Designing a minibinder for an anaphase-promoting complex subunit 4 WD40 domain-containing protein

The starting design is a 68-residue minibinder with two helices, both of which rest against the target. That target is an anaphase-promoting complex subunit 4 WD40 domain-containing protein from unclassified Cyanobacteriota, and the sequence here may be just one domain of it. Nothing below comes from an experiment: the structures and the outcomes are all predictions.

Target sequence: MHGLAISLDDRLVASASHDDTLRWWDLATGQELGCWRHPDGQWLRGVTIDPNGEILAITSYSPQVEVWAVQANQCRHQLVGHSRDIWQVFISPDRQYLATASQDDEIRLWQLDRGSCQQILRPDRPYEGVNIRGATGLSGPETTMLRSLGAMVSY

Starting binder sequence: PRYTKEEIEEIKEGMYAEQRKFTKRARDLLLERVKEGESREEAFISFVIKVVRFNKEMQKEIDEVENQ

Structure prediction before any mutation:
Amino acid sequence: MHGLAISLDDRLVASASHDDTLRWWDLATGQELGCWRHPDGQWLRGVTIDPNGEILAITSYSPQVEVWAVQANQCRHQLVGHSRDIWQVFISPDRQYLATASQDDEIRLWQLDRGSCQQILRPDRPYEGVNIRGATGLSGPETTMLRSLGAMVSY
Amino acid sequence: PRYTKEEIEEIKEGMYAEQRKFTKRARDLLLERVKEGESREEAFISFVIKVVRFNKEMQKEIDEVENQ
Repeated sequence: MHGLAISLDDRLVASASHDDTLRWWDLATGQELGCWRHPDGQWLRGVTIDPNGEILAITSYSPQVEVWAVQANQCRHQLVGHSRDIWQVFISPDRQYLATASQDDEIRLWQLDRGSCQQILRPDRPYEGVNIRGATGLSGPETTMLRSLGAMVSY
Repeated sequence: PRYTKEEIEEIKEGMYAEQRKFTKRARDLLLERVKEGESREEAFISFVIKVVRFNKEMQKEIDEVENQ
């Protein structure tokens, strides 16, 4: 399965190829801007690229995230802390933070330049001292849309 | 069995498309909040939580379809 990621500013698209390379393109022009291959040839599960095409966040079939400096072809950080597979990675638009979501039900916020975990979030954990009502991520219309998609495809 | 293999792939592609749409809307909100002067860290955390929750619910629907 090919991995496809679009940068948060919609300027870049990155894709993993079956030849174990990552390529990224300018989304507006379609021009290929770069190509990267993991030195160990590991099978990549996911990729995220920053808006400037300088940093890759890479996941595999382990609970760790590798942060790579593209031009130096150098792994800058291994983000260790999750106990289960990572299924989403985000790089903030200002490139100060990286967020990782794991099957361990934690979201970890990392300071990108240091590779250190700054905060651990458990968004499904109810607690009276923490109000996450406005941060649930799903509204009534969005939940209805998901159910409508199921009904439409069951045709 | 409720679905053919072809129908399952259509369902999955539609759900992935909805994930991309939702992520784009959440990203637009994140950028607008930052332009309006809100904390970049707070806006980013809110964005991540929203997208993670939406994608978890979509993945549950995808898994149910695949497991018929």

The binder's second helix lies across the target's strands, with F44, I45, F47, V48, I49, V51 and V52 covering a largely hydrophobic surface that includes target F90, Y97, A99, I107, L109 and L121. Farther along, binder N55 hydrogen-bonds to target Q88, and binder K56 forms salt bridges with target D105 and D124. The first helix meets the target's loops at L8, D10 and P93. Each design is built from, and compared with, the best one so far, called the reference. Mutations always refer to the binder.

1. F44W enlarges a second-helix ring that sits among target F90, I91, S92, Y97, A99 and L109. Is this design predicted to hold onto the target as well as before? No, it holds on less well in the model, and the starting design remains the reference. No reliable bound arrangement emerges. The site probably fits phenylalanine too closely to take tryptophan's double ring.

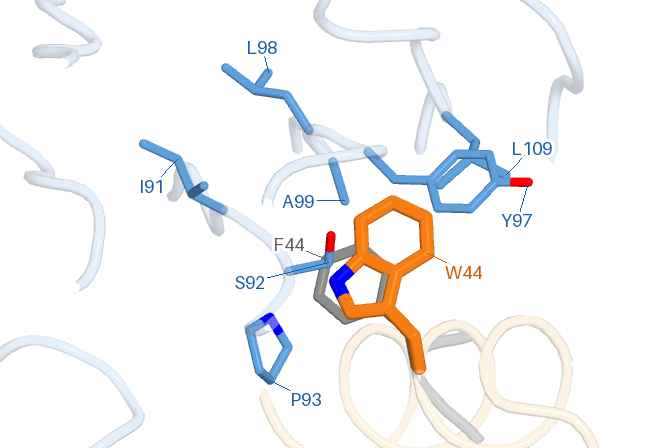
F44W is laid onto the earlier design's pose near target I91, Y97, A99 and L109, with the old side chain gray, the new one orange and target residues blue. Dashes in these pictures mark polar contacts in a single prediction; some don't hold up in repeat predictions, and the text doesn't count them.

2. E7K reverses a first-helix charge with no lasting target contact, F44Y adds a hydroxyl to the ring beside target F90 and Y97, and I49V shortens a second-helix residue resting on target L121. What would you expect these to do to binding? Probably weaken it, the prediction says, so none is kept. Again the binder cannot be placed with confidence. Burying a hydroxyl at position 44 could be costly, but the three effects cannot be separated.

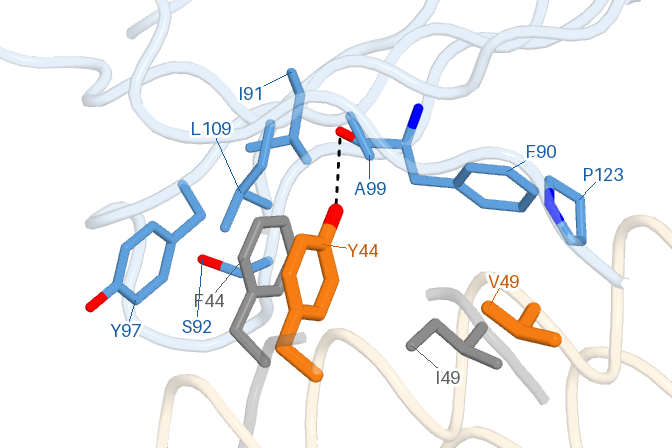
F44Y and I49V are shown with target F90, Y97, L109 and P123.

3. R27I replaces a first-helix arginine that lies against target L8, hydrogen-bonds to its backbone and pairs with target D10. With it come I49L, beside target L121, and E57D, at a second-helix position with no regular contact. Is predicted binding tighter or looser? Looser, and the reference stands. Binder I27 retains only the packing on target L8. The binder shifts, its L49 extends to target P123 and Y127, and its D57 grazes target L149. Binder F22 and F54 also reach target L146 and L149, respectively. The added packing may not repay the polar bonds lost at position 27.

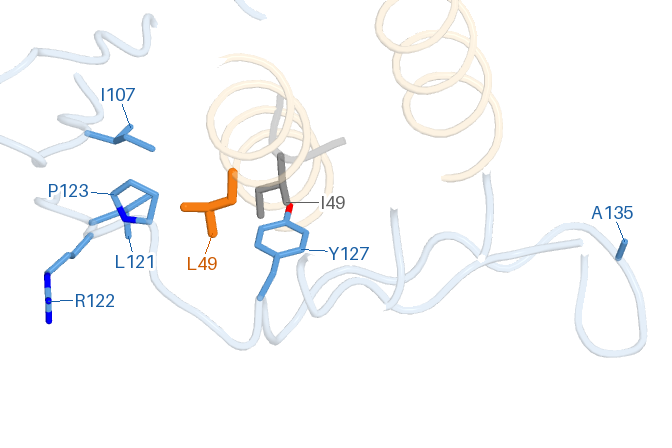
I49L is shown with target L121, P123 and Y127.

4. G14L adds a side chain in the first helix, with no sustained target contact beforehand. R53I replaces a second-helix arginine that touches target P123 and hydrogen-bonds to its backbone. Does the modelled binder hold on as well as before? Yes, and even better, so both mutations enter the reference. The binder repositions, I53 keeps the packing on target P123 without the hydrogen bond, and binder L14 still has no steady partner. Leucine favors a helix more than glycine does, and isoleucine suits a proline's nonpolar ring, so either could be responsible.

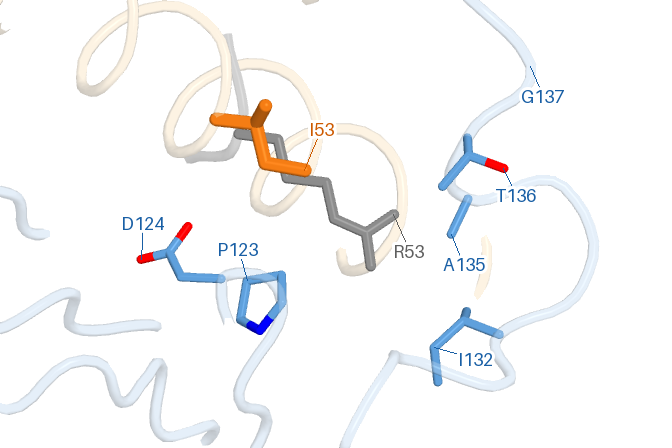
R53I is shown with target P123, D124 and I132.

5. T23E puts a negative charge at a first-helix position that has no consistent contact with the target. What should this do to binding, if anything? It is predicted to strengthen it, and E23 is carried forward. The glutamate only brushes target Q88, while binder L31 gains contact with target D9. These small changes hardly explain the gain, although glutamate may support the helix better than the beta-branched threonine.

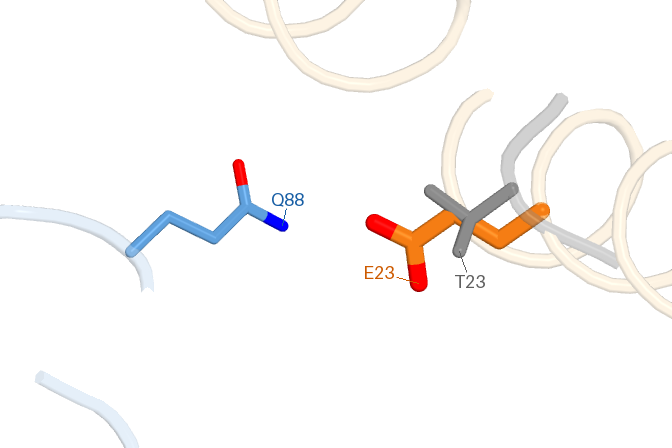
T23E is shown with target Q88.

6. F22I removes a first-helix ring that now rests on target L138 and E142. F44Y adds a hydroxyl to the ring surrounded by target L8, F90, I91, S92, Y97, A99 and L109. Does the model bind more tightly or more loosely? Far more loosely, and both are dropped. No dependable pose is found. F22I may contribute, but that has now happened with every replacement of binder F44, suggesting little room there for extra bulk or polarity.

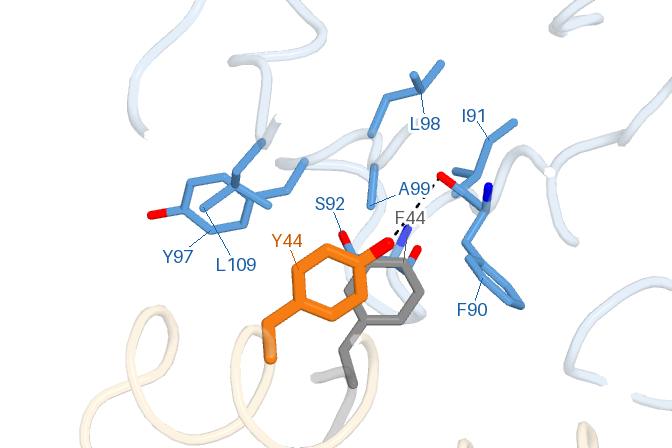
F44Y is shown with target F90, I91, Y97, A99 and L109.

7. L30V and L31V shorten neighboring first-helix leucines. Both touch target P93, with the first also on target L8 and the second on target D9. Is the predicted grip as good as before? No, it is much weaker, so the leucines stay. The binder moves, and neither valine keeps a stable contact. Valine probably cannot reach these loops, and it is also a poorer helix former. The share of each mutation is unknown.

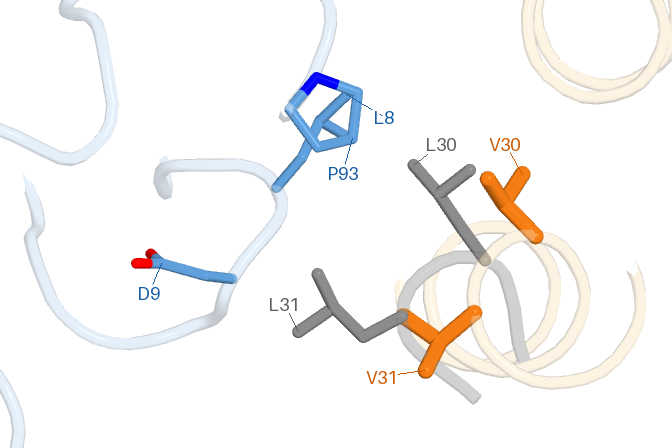
L30V and L31V are shown with target L8, D9 and P93.

8. P1H changes the binder's first residue, which has no settled contact. R27Y replaces the arginine now lying on target I6 and L8 and paired with target D10, and R40M replaces a second-helix arginine touching target D94. What would you expect for binding? Probably a stronger hold: the prediction improves, and all three join the reference. Binder H1 stays free, Y27 spreads over target L8, D9 and P93, and M40 covers target S92, P93, D94 and Y97. As the pose adjusts, binder E23 reaches target L8 and binder F44 reaches target L98. Binder L31 leaves target D9, and binder D28 no longer sits near the like charge of target D10. Broader packing around target P93 plausibly outweighs the lost salt bridge, though no single mutation can take the credit.

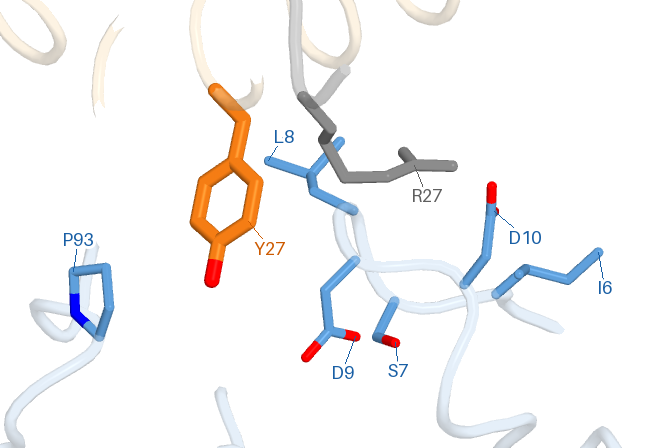
R27Y is shown with target L8, D9, D10 and P93.

9. I49R puts a long, charged side chain in place of the isoleucine on target L121. Is computed binding tighter or looser? Neither; it is about the same, and the reference keeps I49. Binder R49 hydrogen-bonds to the backbone of target R122 and forms a salt bridge with target D124. The binder shifts, and its I45 picks up target L121. The new polar bonds may simply offset the cost of taking charged groups out of water.

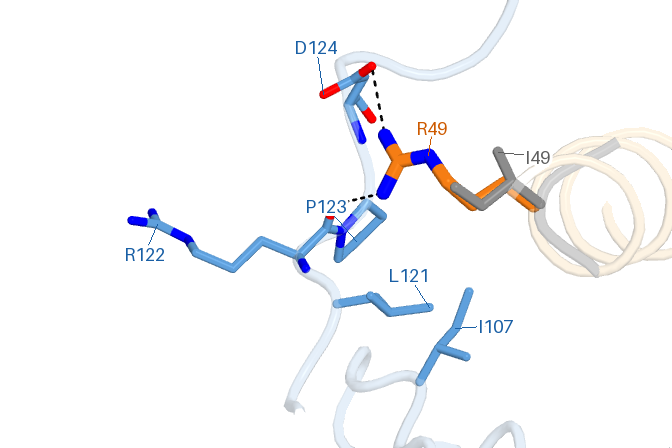
I49R is shown with target L121, R122 and D124.

10. Y3F, in the opening loop, and M15L, in the first helix, alter residues without persistent contacts. I53V trims a residue that now rests on target P126. Is the design expected to hold on as well as before? Yes, about as well, and the reference is unchanged. In a shifted pose, binder F3 stays free, L15 meets target L149, V53 skims target P123, and E23 loses target L8. Small gains and losses may cancel.

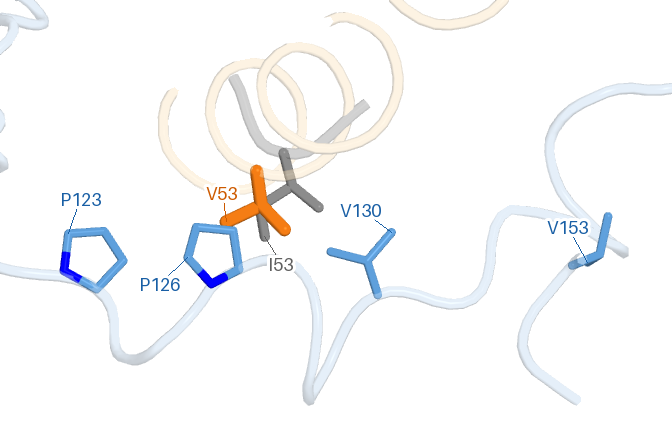
I53V is shown with target P123 and P126.

11. K60D reverses a second-helix charge that has no regular partner on the target. What might it do to binding? Probably nothing, according to the model, so it is not adopted. The pose shifts, but binder D60 finds no lasting partner either. A side chain left in solvent can often take either charge.

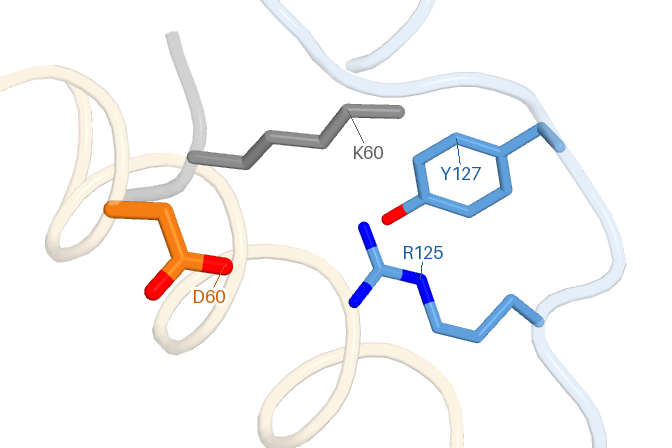
K60D is shown with target R125 and Y127.

12. F47Y adds a hydroxyl to a second-helix ring that touches target L8 and F90, while K60D again changes the unpartnered lysine. Is the predicted hold tighter or looser? Neither, and the reference stays. Binder Y47 keeps target F90 but loses L8, and binder D60 now forms a salt bridge with target R125. With the binder repositioned, its R20 takes up target L8 as its E23 lets go. An exposed salt bridge often adds little, which may be the case here.

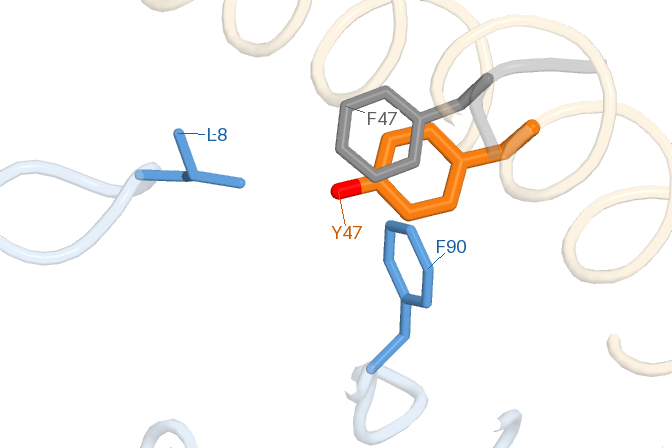
F47Y is shown with target L8 and F90.

13. E61V makes a second-helix residue hydrophobic where it only grazes target M145. Does the modelled binder hold on as well as before? Yes, about equally well, so E61 remains. The binder moves, and its V61 lightly meets target L149 and V153. Such glancing contact probably buries too little surface to matter.

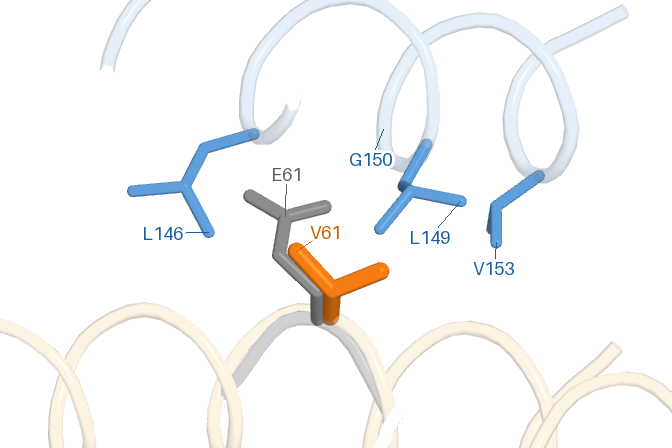
E61V is shown with target L149 and V153, with the old binder laid onto the new pose.

14. F47Y, beside target L8 and F90, is combined with I53V, beside target P126. What would you expect of the pair? Predicted binding hardly changes, and neither is kept. Binder Y47 again touches only target F90, and binder V53 settles against target Y127. The retained ring contact suggests that position 47 has room for a hydroxyl.

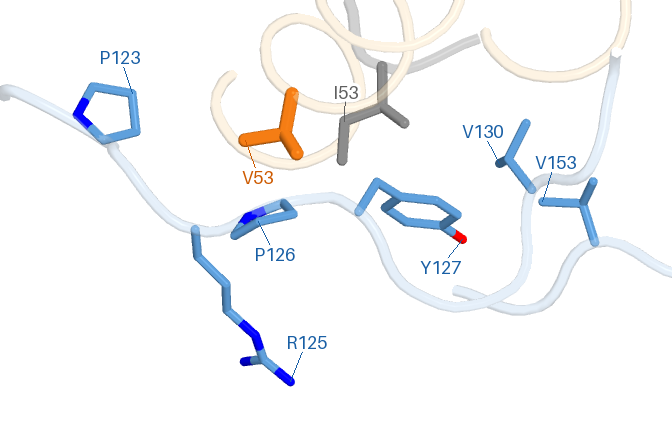
I53V is shown with target P123, P126 and Y127.

15. I53V alone removes one methyl group from the residue on target P126. Is computed binding tighter or looser? Neither; it about matches the reference, which keeps I53. The pose shifts, leaving binder V53 in faint contact with target P123. The extra methyl appears to contribute little.

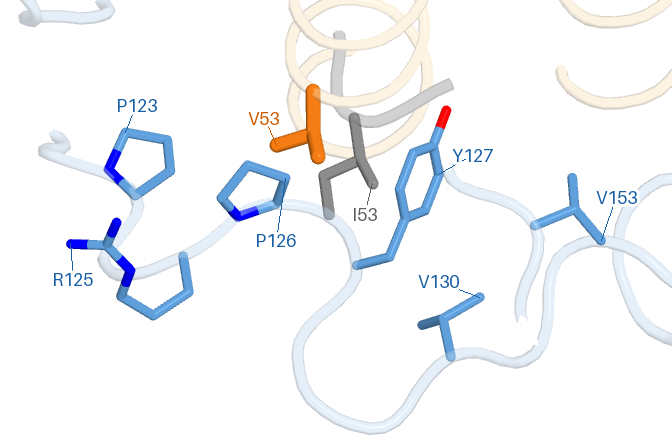
I53V is shown with target P123, P126 and Y127.

16. L14K adds a charge to the first helix, and V65I enlarges a residue late in the second. Neither position has a steady target contact. Is the predicted hold as good as before? Yes, much the same, and the reference stands. Both new residues remain without partners, though a shift brings binder E18 onto target M145. Lysine, like leucine, favors helices, which may explain the tolerance at position 14.

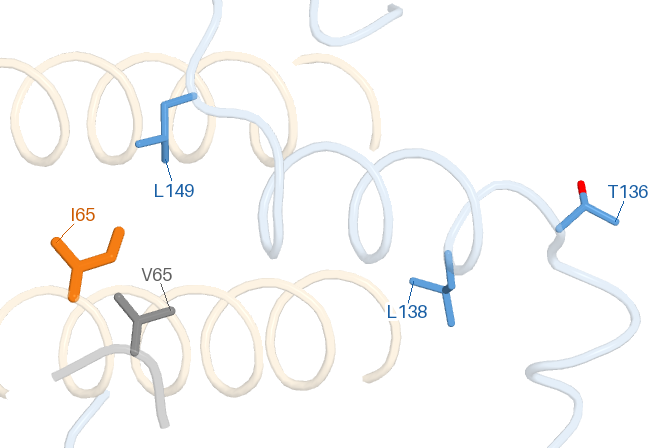
V65I is shown with target T136, L138 and L149.

The best design overall is design 8, carrying P1H, G14L, T23E, R27Y, R40M and R53I. Its interface is modelled with confidence, and it is predicted to bind far better than the starting design.

Final binder sequence: HRYTKEEIEEIKELMYAEQRKFEKRAYDLLLERVKEGESMEEAFISFVIKVVIFNKEMQKEIDEVENQ

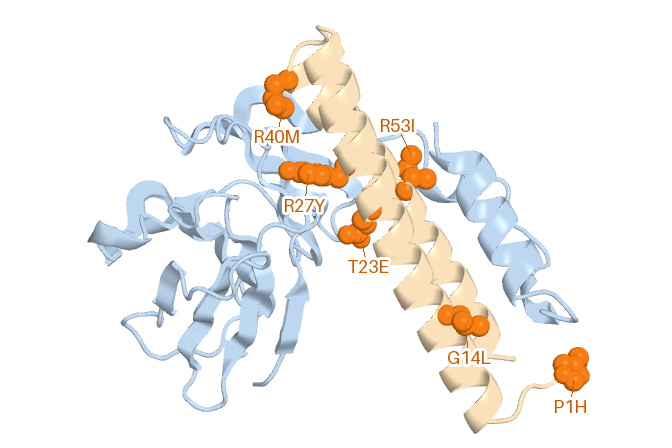
The whole final complex is shown with the target pale blue, the binder pale orange and the side chains that differ from the start as orange spheres.

The predictions favor a hydrophobic helix face across the target's strands, centered on phenylalanine at binder position 44, amid target F90, Y97, A99 and L109. Binder I45, V48, V51 and V52 extend that face, and binder N55 and K56 bond to target Q88 and D105, though none of these was varied. Along the target's loops at L8 and P93, the predictions favor leucines at binder positions 30 and 31, with tyrosine at 27 and methionine at 40 as a combination. In the final model, binder R20 and K24 supply positive charge to target D10.

Glutamate is preferred to threonine at binder position 23, and helix-friendly residues seem to suit position 14. There is latitude for either phenylalanine or tyrosine at 47, isoleucine or arginine at 49, and isoleucine or valine at 53, while new salt bridges at the edge bring no clear predicted gain. The changes to avoid are a larger or more polar ring at 44, shortening both leucines at 30 and 31, and, less certainly, isoleucine at 27.